The target is an anti-sigma factor antagonist from Nocardia.

Target sequence: MGYEGHSGCTADVIAVGGFVVVAAAGEVDSHTAPRLDAAVQQAVTRQPEQLIVDLSAVEFFDSSGMNVLVRALRQAGRVLVVAARPVRRVVEVTGLSTVFTLFDDIDAAVADAATHTNG

Starting nanobody, numbered sequentially along the chain: EVQLVESGGGVVQPGGSLRLSCAASGSISSNNLMAWYRQAPGKQRELVALILVGSNPYSADSVKGRFTISRVNAKDTVYLQMNSLRPEDTALYYCYMLQSVRKVLYDYWGQGTLVTVSS

The predicted pose of the binder on its target:
Amino acid sequence: MGYEGHSGCTADVIAVGGFVVVAAAGEVDSHTAPRLDAAVQQAVTRQPEQLIVDLSAVEFFDSSGMNVLVRALRQAGRVLVVAARPVRRVVEVTGLSTVFTLFDDIDAAVADAATHTNG
Amino acid sequence: EVQLVESGGGVVQPGGSLRLSCAASGSISSNNLMAWYRQAPGKQRELVALILVGSNPYSADSVKGRFTISRVNAKDTVYLQMNSLRPEDTALYYCYMLQSVRKVLYDYWGQGTLVTVSS
């Protein structure tokens, strides 16, 4: 698998269940985090009340990735994060699980987003 | 290996200010997150503020507008400027670092510095 500057991390803006989703895969470190940030910035141009960031396919995640999520908190109403162990570990040890809502899979995040929407 | 040493705690009256310092030493990577946490008697440790290299600081809602984390560009020292202090800010304040080295995450805690806000 290619780990070029942009190929070490893939990040795309998609729609799932009517919600804006940033779906990422690979490794998020200081070299690749700008790719994730670019996708998040594209997603937040829509000023979403809820932003889902699907990091379930992310295999490594560090403080650079956390910076992207913290920046997203300033730009969206709620940030819902789909996380496997690499991402969950960082969110939990930093104590930021109290400000991000963590989910095991995209379906759970979408279901939660639907129950918190008034329209 | 990293060691974190906090200083600057003390007793202050409500409305006063304090500046906490955290000096980091050892094998510090260029890609790290530093933070301040606090723990009041009988309560769980909670995030106060965090900062990444090259990033804007984040402060928890409970202290937003009153406390600001800052970082010297050399990455060796972070500060917590605490203004408009209230009795509920009384706590043991801990410095924290999360960093990656060769894609392995390490975290470190200081011993804490006590802040007491009382009239």

All structures and outcomes here are computed predictions, with no laboratory measurement behind them.

Lys103→Tyr, applied to CDR3 of the starting nanobody, yields a looser predicted binder. In the parent, the best design so far, Lys103 forms a salt bridge with target Glu27 and rests against target Phe60. Tyrosine cannot supply the positive charge, a likely cause of the loss, although the mutant has no reliable pose to inspect.

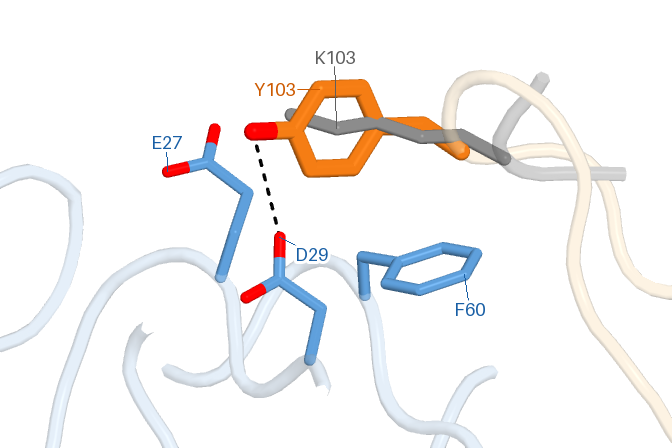
Lys103→Tyr beside target Glu27, Asp29 and Phe60, with the old side chain in gray, the new one in orange and target residues in blue. The close-ups each come from a single predicted structure, whose polar contacts are dashed; the discussion ignores those that don't recur across predictions.

Incorporating Asn32→Asp in CDR1 is expected to leave affinity about the same. Either side chain only grazes target Ser63, so the new charge probably has little to act on. Next door, binder Asn31 trades a hydrogen bond to target Ser64 for a backbone bond to Ser63. The parent is retained.

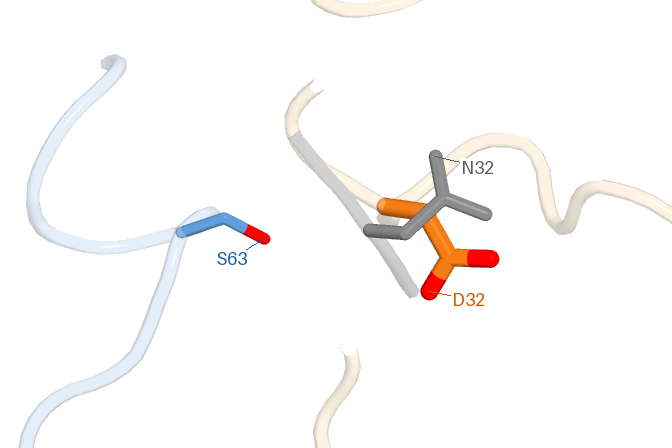
Asn32→Asp beside target Ser63.

With Tyr58→Gln in CDR2, predicted binding goes down. The parent's ring lies against Val70 on a target helix. The mutant cannot be placed with confidence, but a flexible, polar glutamine is plausibly a poor cover for this nonpolar surface.

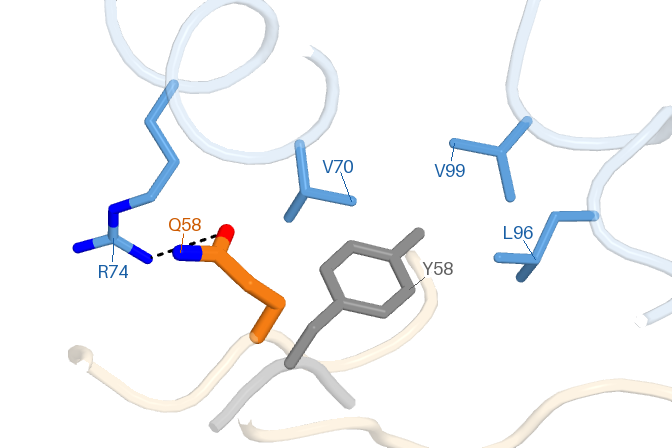
Tyr58→Gln with target Val70, Arg74, Leu96 and Val99.

For Leu98→Glu in CDR3, the computed verdict is unfavorable. Leu98 makes a hydrophobic contact with Val90 on another target helix. Burying a carboxylate there would mean stripping away its water, which may be why no dependable complex emerges.

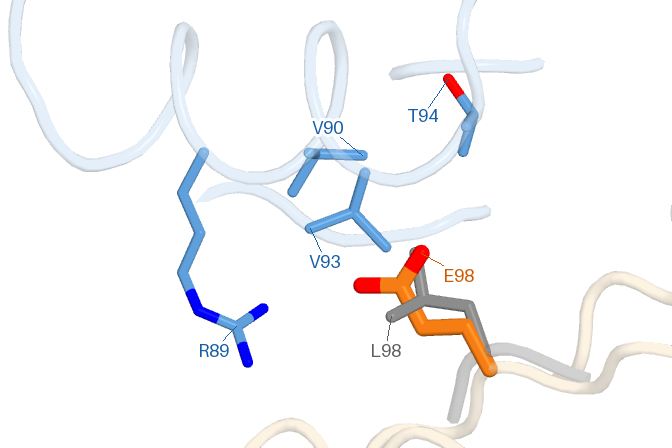
Leu98→Glu with target Arg89, Val90, Val93 and Thr94.

The prediction for Leu105→Ala, also in CDR3, is weakened binding. Leucine sits against target loop residues Phe60 and Asp62. Alanine is presumably too short to fill that space, though the mutant's pose is too uncertain to confirm this.

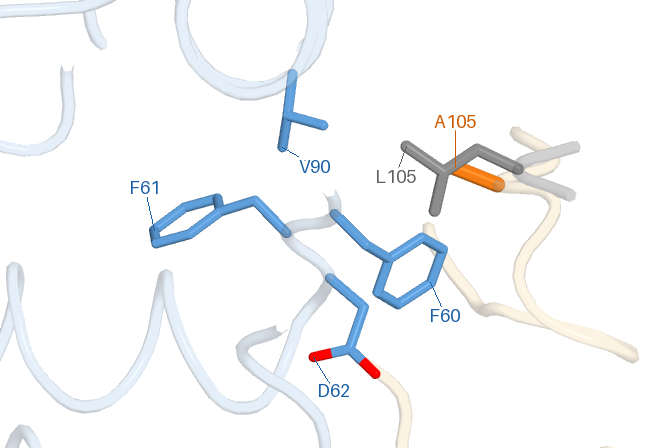
Leu105→Ala with target Phe60, Phe61, Asp62 and Val90.

Lys103→Gly yields a mutant predicted to grip the target less firmly. Removing the side chain takes away both the charge that pairs with target Glu27 and the carbon chain that meets Phe60. Again no pose is trustworthy, but tyrosine and glycine together suggest a need for lysine's charge.

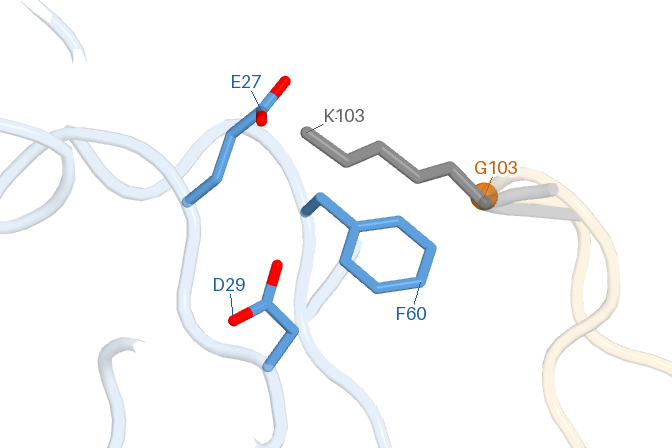
Lys103→Gly laid onto the parent's pose, with target Glu27, Asp29 and Phe60.

Applying Leu50→Gln to CDR2 gives a looser binder in the prediction. The parent pairs Leu50 with target Leu96, one hydrocarbon side chain against another. An amide probably suits this spot poorly, although the mutant's binding mode remains unresolved.

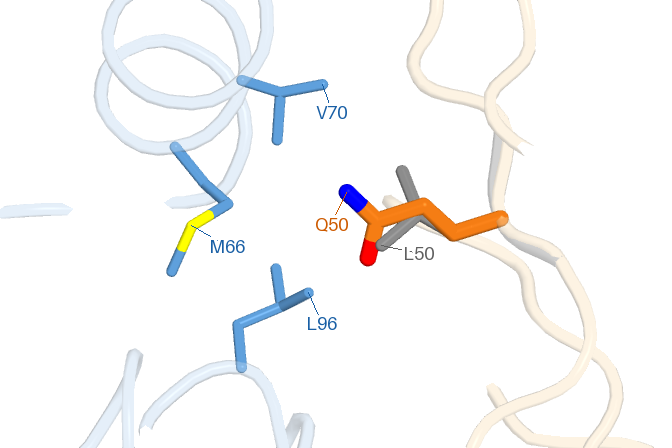
Leu50→Gln laid onto the parent's pose, with target Met66, Val70 and Leu96.

Introducing Leu33→Met in CDR1 makes no real difference to predicted affinity. Leucine contacts target Ser63, whereas methionine reaches target Thr94 instead. One nonpolar side chain of similar size seems to serve as well as the other, and the parent keeps its leucine.

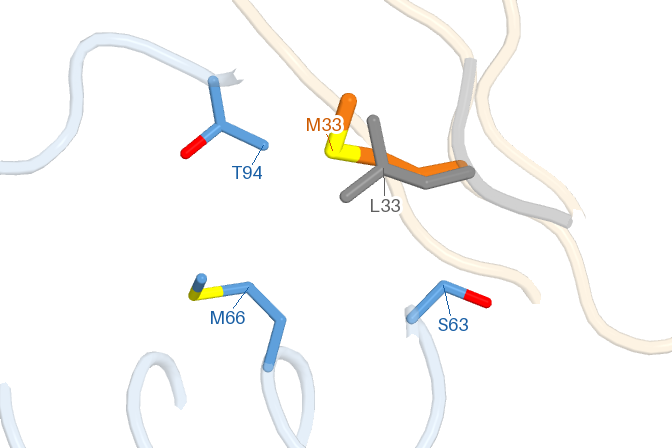
Leu33→Met with target Ser63, Met66 and Thr94.

With Leu52→Phe in CDR2, predicted binding rises sharply. Leucine touches target Ser63 and Asn67; phenylalanine keeps both and adds Met66 and Val70. The broad ring apparently covers successive helical turns and their nonpolar side chains more fully. Binder Asn56 also gains hydrogen bonds to target Asn67 and Arg74, while binder Ser55 loses its bond to Asn67 and Leu105 leaves target Phe60. This mutant becomes the parent.

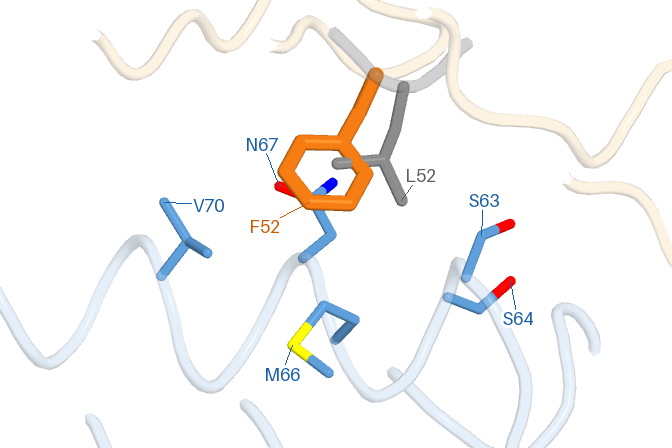
Leu52→Phe with target Ser63, Ser64, Met66, Asn67 and Val70.

On this new parent, the computed verdict on Leu33→Gly is strongly unfavorable. Glycine scarcely reaches target Ser63, which leucine contacts directly. Binder Phe52 also loses target Val70, and binder Asn56 loses Asn67 while gaining some packing against Arg74. Since methionine was tolerated earlier, bulk at position 33 may both fill the interface and support CDR2.

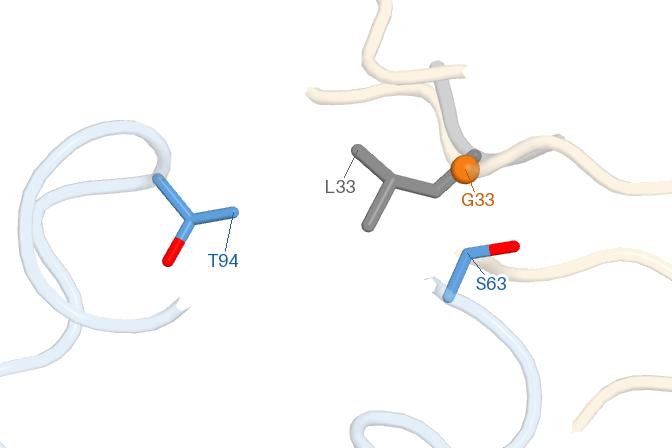
Leu33→Gly with target Ser63 and Thr94.

Leu105→Asn is predicted to weaken binding. In the current parent, Leu105 lies against target Asp62 and Arg89, and its backbone hydrogen-bonds to Arg89. Asparagine keeps Asp62, touches Phe60 and bonds to the backbone of target Phe61, but gives up Arg89. Binder Leu98 also loses contact with target Val93. The new polar bond seemingly fails to repay the loss of leucine's nonpolar bulk.

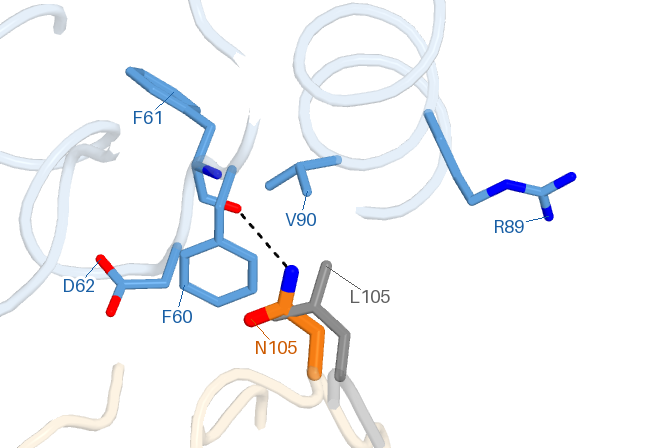
Leu105→Asn with target Phe60, Phe61, Asp62, Arg89 and Val90.

Lys103→Tyr, now tested alongside Phe52, gives a mutant expected to hold the target far less firmly. Here lysine forms salt bridges with both target Glu27 and Asp29. Tyrosine preserves the Phe60 contact and both touches and hydrogen-bonds to Asp29, but neither ion pair survives. Binder Asn56 also loses its hold on target Asn67. As before, the acidic loop appears to prefer a cation.

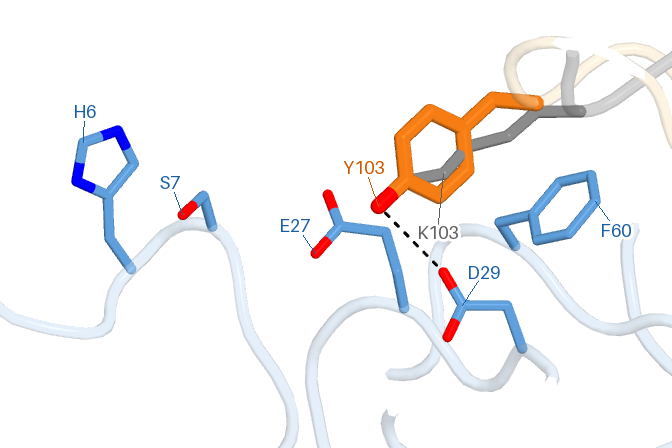
Lys103→Tyr with target His6, Ser7, Glu27, Asp29 and Phe60.

Phe52→Met, applied to the parent, yields a much looser predicted binder. Methionine reaches the same target residues, Ser63, Met66, Asn67 and Val70, so these contacts alone do not explain the drop. As with leucine at this position, however, binder Ser55 bonds to Asn67 and binder Asn56 lacks its bonds to Asn67 and Arg74. A rigid, flat ring may seat CDR2 in a way that neither aliphatic chain can.

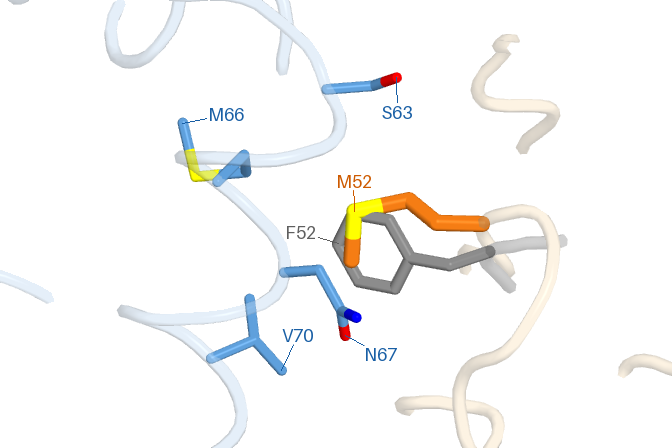
Phe52→Met with target Ser63, Met66, Asn67 and Val70.

Incorporating Leu105→Lys is expected to reduce affinity greatly. Leucine's neighbors include acidic target Asp62, but also Arg89, which could repel a lysine. No credible pose is available to check this. With alanine and asparagine also disfavored, the simplest inference is that the site prefers a sizable hydrophobic side chain.

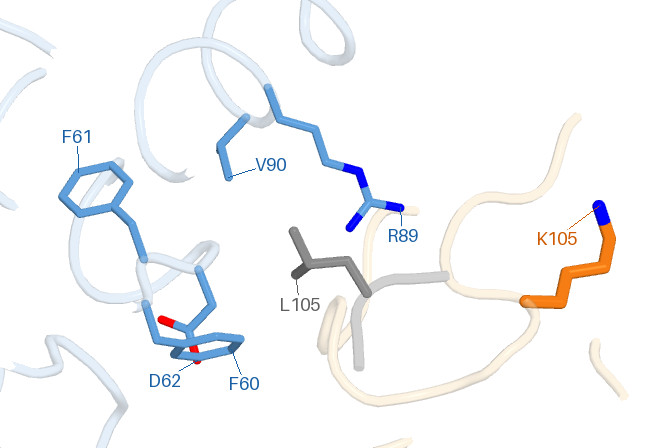
Leu105→Lys laid onto the parent's pose, with target Phe60, Phe61, Asp62, Arg89 and Val90.

With Gly54→Asn in CDR2, modelled binding goes up. Glycine has no consistent contact with the target, whereas asparagine hydrogen-bonds to target Asn67. Amides can both donate and accept hydrogen bonds, so the gain plausibly comes from adding a matched partner at an unused position. Elsewhere, binder Leu33 gains target Thr94 and framework Tyr37 bonds to the backbone of target Gly95, while binder Ser100 exchanges its hydrogen bond to target Asp62 for simple packing. This mutant becomes the parent.

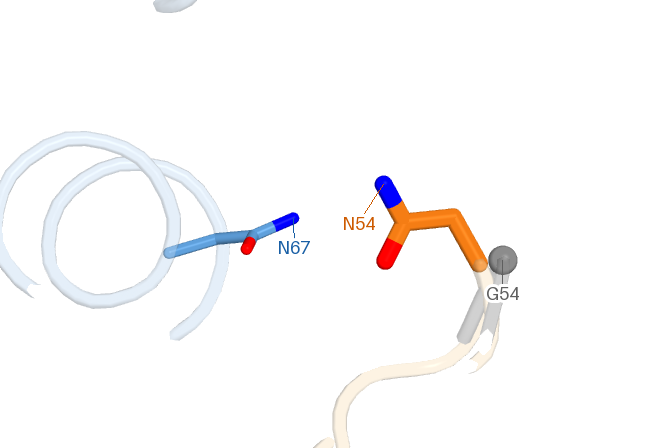
Gly54→Asn beside target Asn67.

For Asn56→Leu in CDR2, the predicted effect is highly unfavorable. Asparagine hydrogen-bonds to target Asn67 and Arg74, but leucine can offer only a backbone bond to Arg74. Binder Ser55 picks up a bond to Asn67, yet binder Asn31 loses its bonds to target Asp62 and Ser63, and Leu33 slips off Ser63. This polar face of the helix appears to need a polar partner.

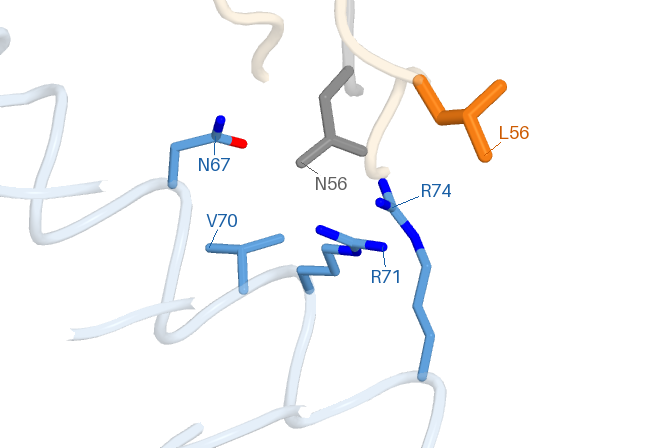
Asn56→Leu with target Asn67, Val70, Arg71 and Arg74.

The best design overall carries Leu52→Phe and Gly54→Asn. Its interface is modelled with confidence, and its predicted binding is far better than that of the starting nanobody.

Final sequence: EVQLVESGGGVVQPGGSLRLSCAASGSISSNNLMAWYRQAPGKQRELVALIFVNSNPYSADSVKGRFTISRVNAKDTVYLQMNSLRPEDTALYYCYMLQSVRKVLYDYWGQGTLVTVSS

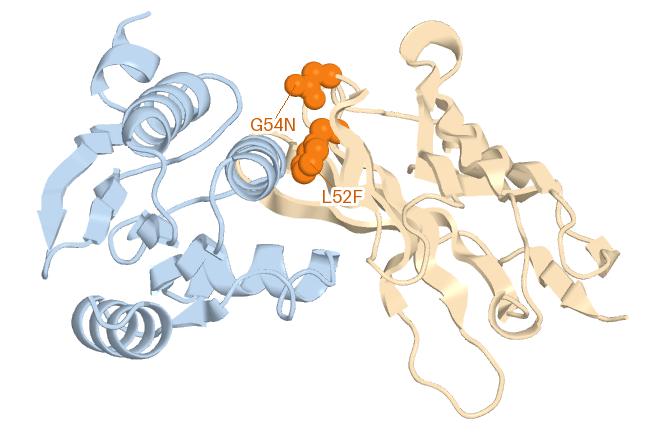
The whole final complex, with the target in pale blue, the binder in pale orange and the side chains that differ from the start as orange spheres.

Against this target, the predictions favor a hydrophobic center with well-matched polar groups around it. The target helix from Ser63 to Arg74 is best met by an aromatic ring at binder position 52, spanning Met66 and Val70, and by amides at 54 and 56 that bond to Asn67 and, from 56, to Arg74. Binder Tyr58, Leu50 and Leu98 cover the nonpolar surface formed by target Val70, Val93, Leu96 and Val99. Position 33 accepts leucine or methionine, position 105 favors leucine, and position 103 favors lysine opposite target Glu27 and Asp29. Binder Asn31 and Tyr37 add hydrogen bonds in the model but were not varied, while position 32 tolerates aspartate.

The predictions argue against polar or charged replacements at 50, 58, 98 and 105, against shrinking 33 or 105, and against losing the ring at 52, the amide at 56 or the positive charge at 103.